The target was the DnrO protein from Alphaproteobacteria.

Target sequence: MTALALCLVLGQPALAAGPHAHEGPTATTRPQLDHGKKWPTDDVLRRGMNDISLAMRQSLGPIHSNVFTSARYEALAARIQAQVDDVVGNCKLPEQADQQLHLVLEQIIDGAARMKSGTGRDEGAIKIVRALAQYGEYFDHAGWQPLKH

Starting minibinder sequence: QRARRRARARANGPWEDRATVRPPGEPNPIAFIARRRGNRLTLVREEDGRVYEAEIIFEAEDAVIVRVNGRKYLVMLQ

Predicted complex (target, then binder):
């Protein structure tokens, strides 16, 4: 039901031109380039990833200084989760780019869950920083700035 | 401690668990019971019992990405 309420952007689903993900060898979970080139991005994806990056940039100093409280970790995780929900629901990439994006989002989701769960919160934050670095390496996002860790 | 939730998402056998979805524009997550059978997920909204049938298109440790009526959603697992 709610799936139909927000289908106002462009209205045209992406055509599935290539093969879908297959049950292949389990050796590769890292992103790949598109024949040596970064994957395209859209405005929704870039906005969401910019906000996640900003949230981490604002938090890493206090995290490094060990003054980031449990409540702040939970708020950070919630902010990141909201952006991931928005990207998943609204971004419109070609299928191959979308599948590559899912590999990055998987790491961000796991990192946010660890930040929220109480054990290894700082490891969750590090995982998100690494995932953001992968995003910048594999996706064409003008103005993307790596986080310093 | 092992991350056991990853095995659930990738076991390919049937399972049932609590889940949440926050569709874009919703201020709060919506609670569901998620029931997996093969490559499909049945989502039963806890508030009113409404049933949604979804195709699983990506699996992660604590989440699945599904397609419902052409739209993608992130389903967070308990």
């Amino acid at each position: 039901m709610t799936a139909l309420a927000l289908c106002l952007v462009l209205g045209q689903p992406a055509l599935a031109a290539g093969p879908h993900a297959h049950e292949g060898p389990t050796a590769t979970t890292r992103p790949q380039l598109d024949h040596g080139k970064k994957w395209p991005t859209d405005d929704v994806l870039r906005r969401g990833m910019n906000d996640i990056s900003l949230a981490m940039r604002q938090s890493l100093g206090p995290i490094h200084s060990n003054v980031f409280t449990s409540a702040r970790y939970e708020a950070l995780a919630a902010r990141i989760q909201a952006q991931v929900d928005d990207v998943v629901g609204n971004c419109k990439l070609p299928e191959q780019a979308d599948q590559q994006l899912h590999l990055v989002l998987e790491q961000i989701i796991d990192g946010a869950a660890r930040m929220k769960s109480g054990t290894g919160r700082d490891e969750g934050a590090i995982k998100i920083v690494r995932a953001l670095a992968q995003y910048g390496e594999y996706f064409d996002h003008a103005g993307w700035q790596p986080l310093k860790h | 401690q092992r991350a056991r939730r990853r095995a659930r998402a990738r076991a390919n056998g049937p399972w049932e668990d609590r889940a949440t979805v926050r569709p874009p524009g919703e201020p709060n997550p919506i609670a569901f019971i998620a029931r997996r059978r093969g490559n499909r997920l049945t989502l039963v909204r806890e508030e009113d019992g409404r049933v949604y049938e979804a195709e699983i298109i990506f699996e992660a440790e604590d989440a699945v990405i599904v397609r419902v009526n052409g739209r993608k959603y992130l389903v967070m697992l308990q």

All structures and binding outcomes here were predicted by computer, not measured.

## Variant 1

Together, R22N, P24H, R50M and K72V were predicted to weaken binding greatly, and were dropped. In the starting design, binder Arg22 had a salt bridge to target Asp85 and a hydrogen bond to the Ala82 backbone. Binder Pro24 rested on target Gly89 and Asn90, binder Lys72 paired with target Asp98, and Arg50 had no steady contact. The variant found no reliable pose, plausibly because both salt bridges were removed.

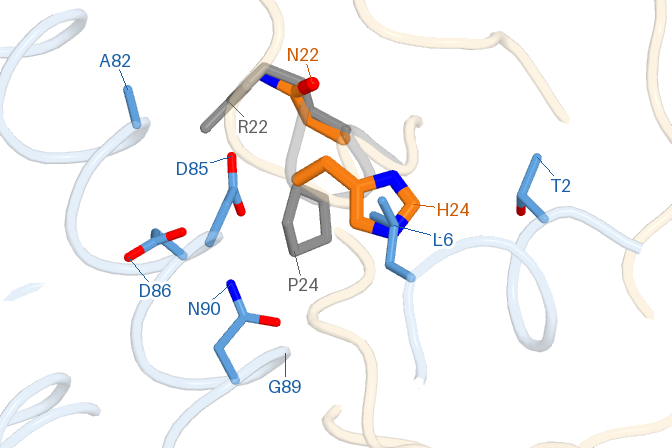
P24H and R22N overlaid on the earlier pose near target Ala82, Asp85, Gly89 and Asn90, with old side chains gray, new ones orange and target residues blue. Only one of the repeated predictions is pictured each time, with dashes for its possible hydrogen bonds; the text follows the consensus of the predictions, so the two can differ.

## Variant 2

The predicted effect of P29R on affinity was beneficial. The binder's loop proline had made no lasting contact, whereas arginine formed a salt bridge with target Asp85 as the pose shifted. Extra positive charge beside this acidic helix residue probably explained the gain. This became the working design.

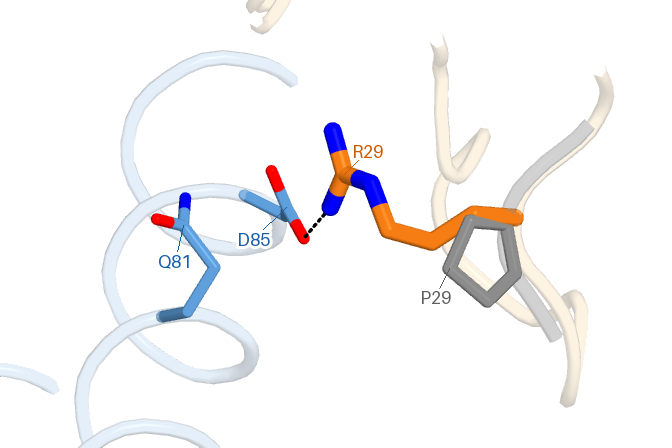
P29R with target Gln81 and Asp85.

## Variant 3

With Y73H, modelled binding stayed about where it was. Either ring at this strand position only grazed target Val88. Nearby, binder Lys72 gained a hydrogen bond to target His102, while binder Leu74 lost its packing on Val88. The mutation was not kept.

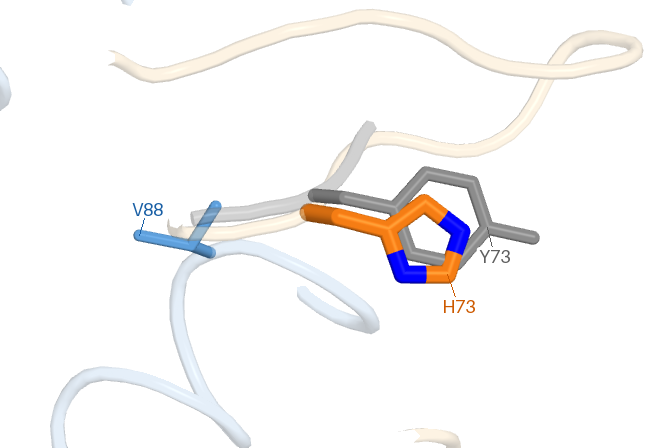
Y73H with target Val88.

## Variant 4

The R2D and L74K variant was expected to bind far less tightly than the working design, and was discarded. Binder Arg2 had no steady contact, but Leu74 had packed against target Val84, Val88 and Ile109. No dependable pose emerged, and placing a charged lysine on that hydrophobic patch was the likelier cause.

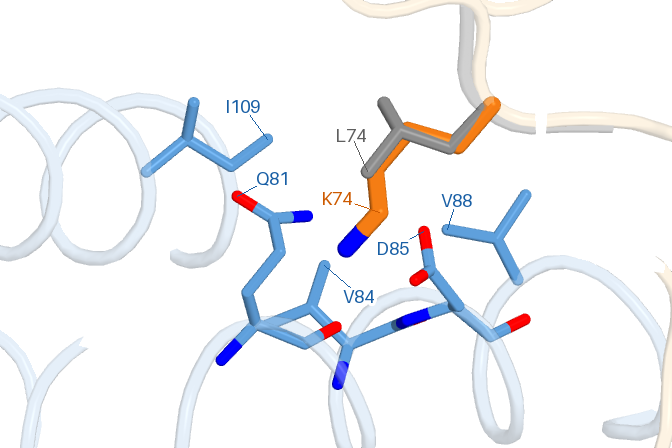
L74K overlaid on the earlier pose near target Val84, Val88 and Ile109.

## Variant 5

What R22N, F58M, E61D and K72R did to predicted binding was weaken it, so none was kept. Binder Asn22 only brushed target Asp85, giving up the arginine's salt bridges to Asp85 and Asp86. In the shifted pose, binder Met58 lacked the phenylalanine's contact with target Leu103, and Asp61 gained a backbone hydrogen bond to target Asp110 but remained near its like charge. Binder Arg72 preserved the bridge to target Asp98, which made position 22 the stronger suspect.

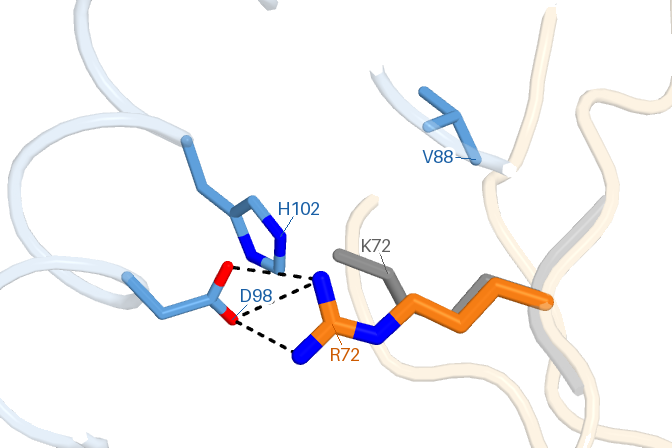
K72R with target Val88, Asp98 and His102, the old binder overlaid on the new pose.

## Variant 6

The computed effect of F58H and Y73H, judged against the working design, was an improvement, and both were carried forward. Binder Phe58 had packed on target His102, Leu103 and Glu106. Histidine kept the His102 contact and hydrogen-bonded to Glu106, suggesting that a polar ring suited this partly charged surface. Binder Lys72 again gained its bond to His102. Since Y73H alone had been neutral, F58H probably supplied the gain.

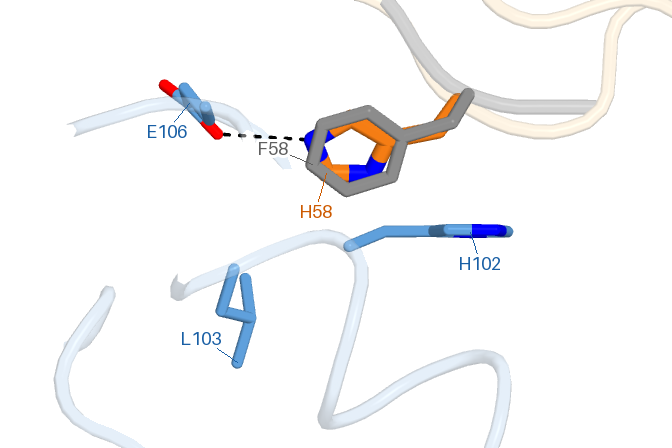
F58H with target His102, Leu103 and Glu106.

## Variant 7

R22I, A60E, A63R and K72Y were predicted to weaken binding sharply, and were rejected. The model could not place this binder with confidence. It lacked the side chains that had bridged from positions 22 and 72 to target Asp85 and Asp98, and carried a glutamate where Ala60 had touched target Glu106. Binder Ala63 had only skimmed target Ile109. Lost attraction and new repulsion could both have contributed.

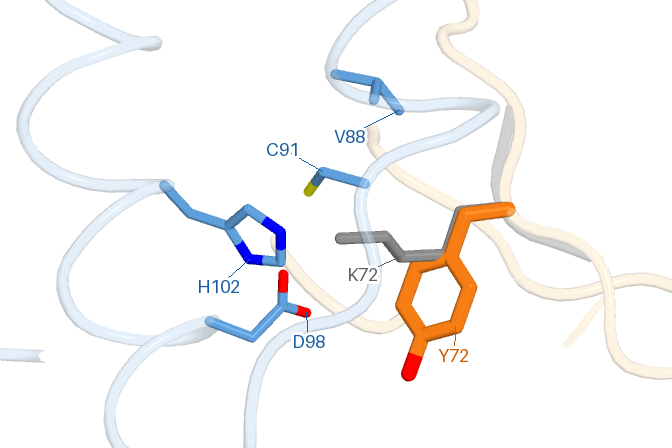
K72Y overlaid on the earlier pose near target Val88, Asp98 and His102.

## Variant 8

For A3P, R22K, H58F and H73Y, the expected effect on affinity was strongly detrimental, and the working design stood. The pose shifted, and binder Lys22 touched target Asp85 without a salt bridge. Binder Phe58 regained target Leu103 but lost the hydrogen bond to Glu106, while positions 3 and 73 contributed little before or after. Losing both polar links was the likely explanation.

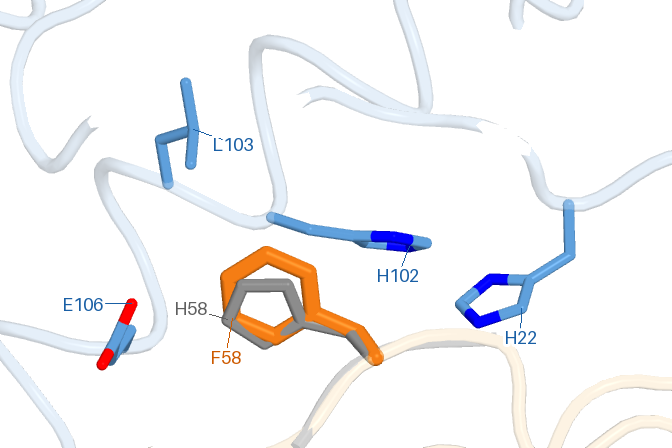
H58F with target His102, Leu103 and Glu106, the old binder overlaid on the new pose.

## Variant 9

When it came to R22Y, modelled binding got much worse, and the mutation was dropped. Tyrosine could not replace the arginine's salt bridge to target Asp85, and no reliable pose remained. As a lone mutation, it showed that binder Arg22 mattered in the model even with Arg29 present.

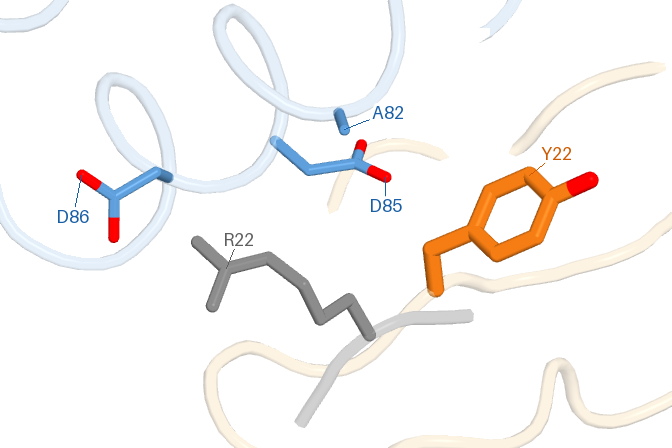
R22Y with target Ala82, Asp85 and Asp86.

## Variant 10

The R22K and A60L variant was predicted to bind less tightly than the working design, and was set aside. Binder Leu60 packed on target Glu106 as alanine had. Lys22 again lay against target Asp85 without a salt bridge, hinting that charge alone was not enough and that arginine's reach and forked tip mattered.

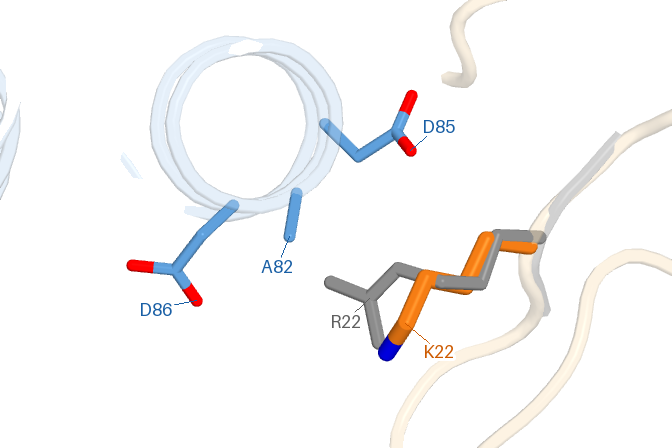
R22K with target Ala82, Asp85 and Asp86.

## Variant 11

What E61D did to computed binding was leave it essentially as it was. Binder Glu61 had sat near the like charge of target Asp110, while the shorter aspartate just grazed target Pro25. The repulsion had apparently cost little, and Glu61 stayed.

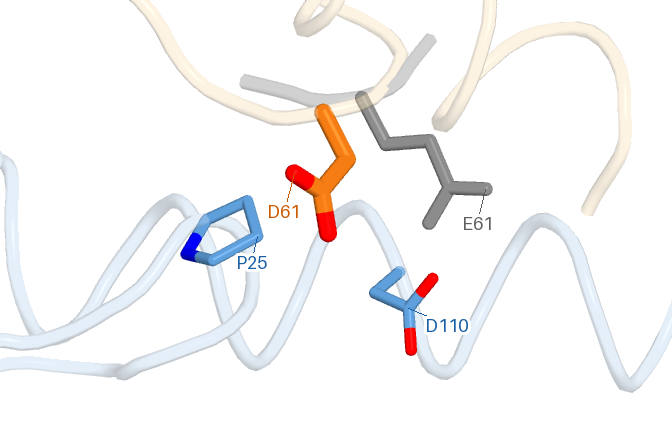
E61D with target Pro25 and Asp110.

## Variant 12

The predicted effect of V44T was neutral, and it was not retained. Neither valine nor the similarly shaped threonine made steady contact from this binder strand, although the pose shifted.

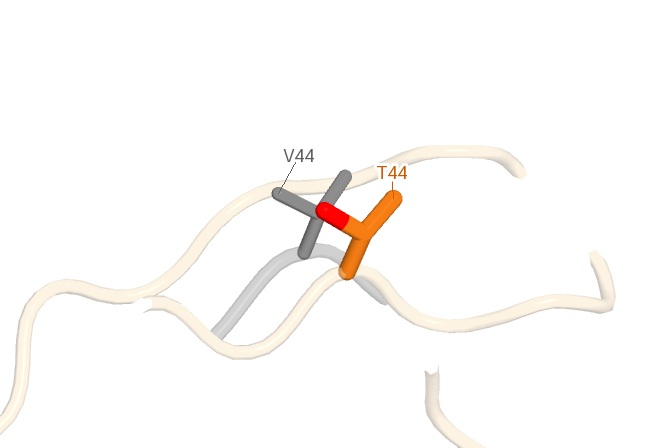
V44T, with no target residue close enough to be drawn.

## Variant 13

I57V, H58F, A60K and R71W were expected to weaken binding severely, and were discarded. Binder His58 had hydrogen-bonded to target Glu106, and Arg71 to target Asn90 and the Gly89 backbone. Binder Ala60 had packed on Glu106, and Ile57 had brushed target His102. The variant had no trustworthy pose, perhaps because the new aromatic residues could not reproduce those hydrogen bonds.

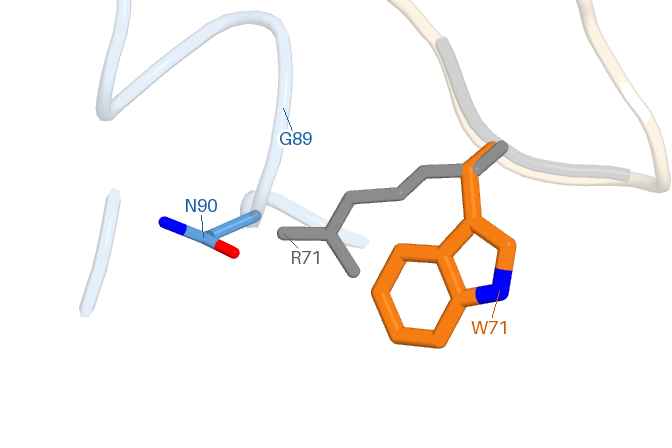
R71W overlaid on the earlier pose near target Gly89 and Asn90.

## Variant 14

The modelled effect of K72S and L74Y on affinity was very detrimental, so neither was kept. Binder Lys72 had packed on target Val88 and bonded to Asp98 and His102, a span too long for serine. Tyrosine added bulk and a hydroxyl where binder Leu74 had met target Ile109. Either change could have explained the lack of a dependable pose.

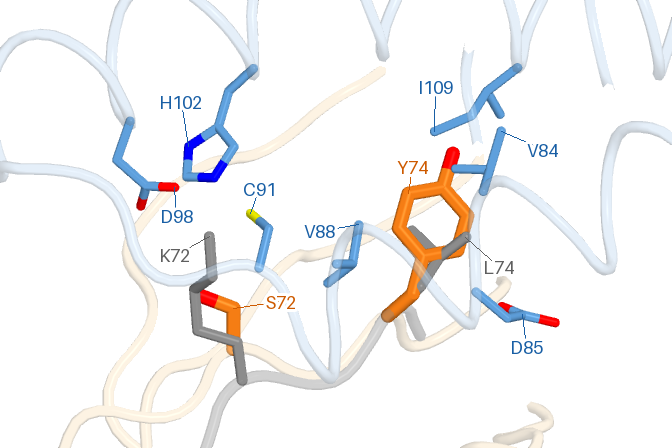
L74Y and K72S overlaid on the earlier pose near target Val88, Asp98, His102 and Ile109.

## Variant 15

With A63F, predicted binding stayed about the same. Binder Ala63 had scarcely reached target Ile109, whereas phenylalanine packed on both Glu106 and Ile109. The contacts did not explain why this brought no gain, and alanine was retained.

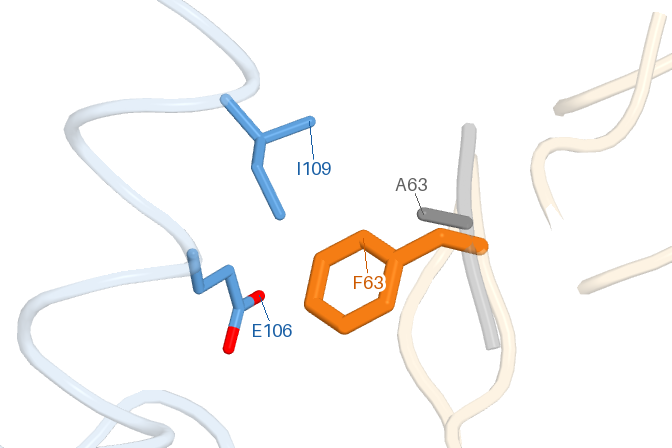
A63F with target Glu106 and Ile109.

## Variant 16

The A11P, I30A, I57L and A60M variant was expected to bind more tightly, and became the working design. Binder Met60 kept the alanine's contact with target Glu106 and extended to hydrophobic Ile109, which Leu60 had not done. Binder Asp62 also no longer sat near the like charge of target Asp110. Positions 11 and 30 had no steady contacts, and 57 still only grazed target His102. The long, flexible methionine was thus the likeliest contributor, though it was never tested alone.

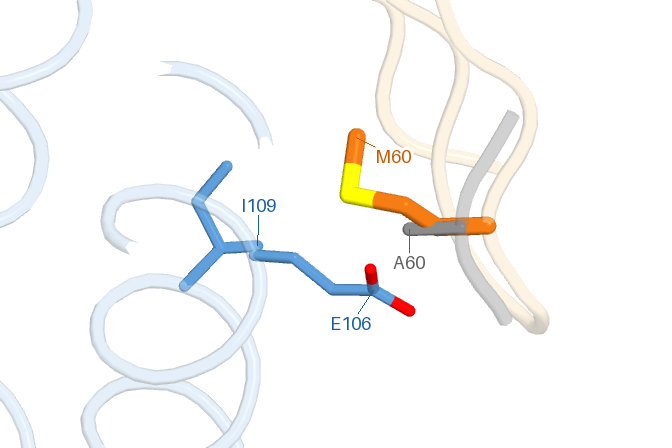
A60M with target Glu106 and Ile109.

## Variant 17

What L57H, I65N, K72Q and L74M did to modelled binding was weaken it drastically, and all were dropped. Binder Ile65 had packed on target Val88 and His102, Leu74 on Ile109, and Leu57 only lightly on His102. No confident placement was found. Polar Asn65 probably suited the Val88 surface poorly, and uncharged Gln72 could not form a salt bridge with target Asp98.

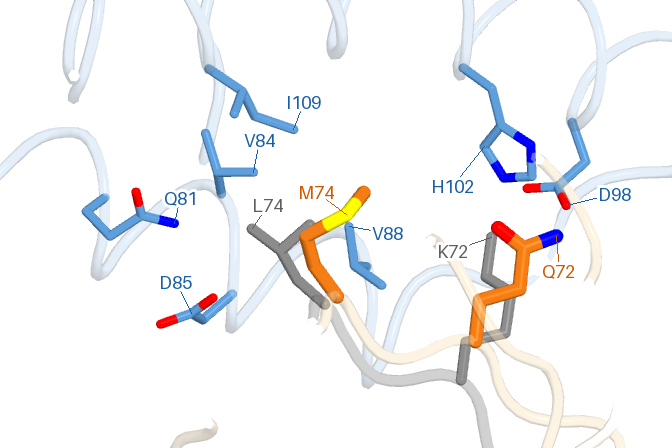
K72Q and L74M overlaid on the earlier pose near target Val88, Asp98, His102 and Ile109.

## Variant 18

The computed effect of R71V and K72A on binding was a large reduction, and the working design stood. The binder adopted a different pose: Val71 lost the arginine's contact with target Gly89, and Ala72 lay against target Asp110, having given up Val88, Asp98 and His102. This suggested that the long basic side chains had helped hold the binder in register.

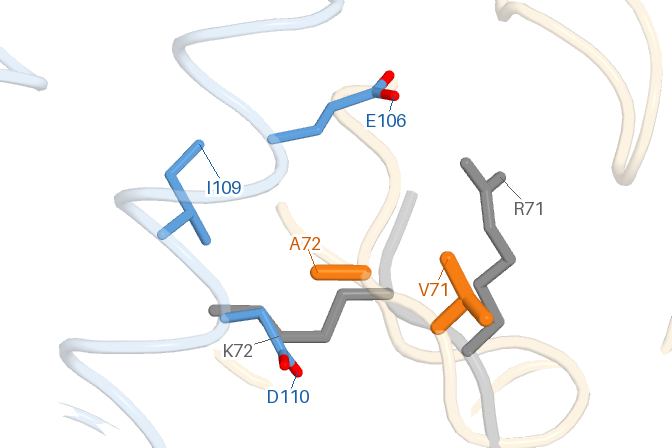
K72A and R71V with target Glu106, Ile109 and Asp110, the old binder overlaid on the new pose.

## What the predictions favored

The best design was variant 16, carrying A11P, P29R, I30A, I57L, F58H, A60M and Y73H. It was predicted to bind far better than the start, with a confidently modelled interface.

Final sequence: QRARRRARARPNGPWEDRATVRPPGEPNRAAFIARRRGNRLTLVREEDGRVYEAEILHEMEDAVIVRVNGRKHLVMLQ

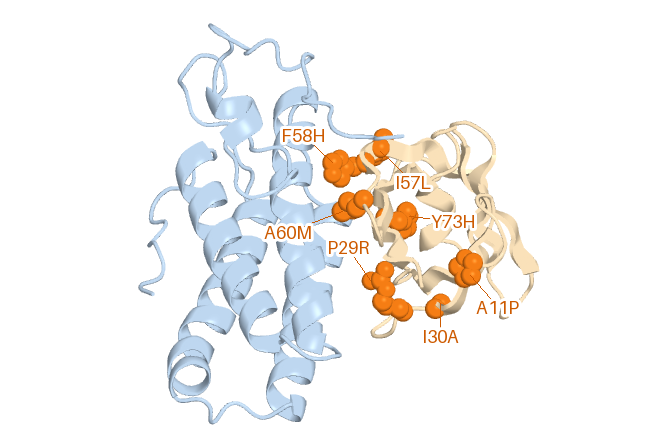
The final complex, with the target pale blue, the binder pale orange and side chains that differ from the start as orange spheres.

The predictions favored basic side chains facing the target's helical aspartates: arginines at binder positions 22 and 29 for Asp85, and lysine at 72 for Asp98 and His102. They favored hydrophobic cover of target Val88 and Ile109, supplied by binder Ile65, Leu74, Met76 and Met60. Binder position 58 did best with histidine, which could both pack on target His102 and hydrogen-bond to Glu106, while binder Arg71 rested against target Gly89.

The predictions argued most clearly against replacing Arg22, even with lysine. Every variant that altered binder positions 71, 72 or 74 also fared worse, though always alongside other mutations. Removing the salt bridges or putting charged or polar groups on the hydrophobic patch looked the riskiest moves, while lone changes at binder positions 44, 61, 63 and 73 made little predicted difference.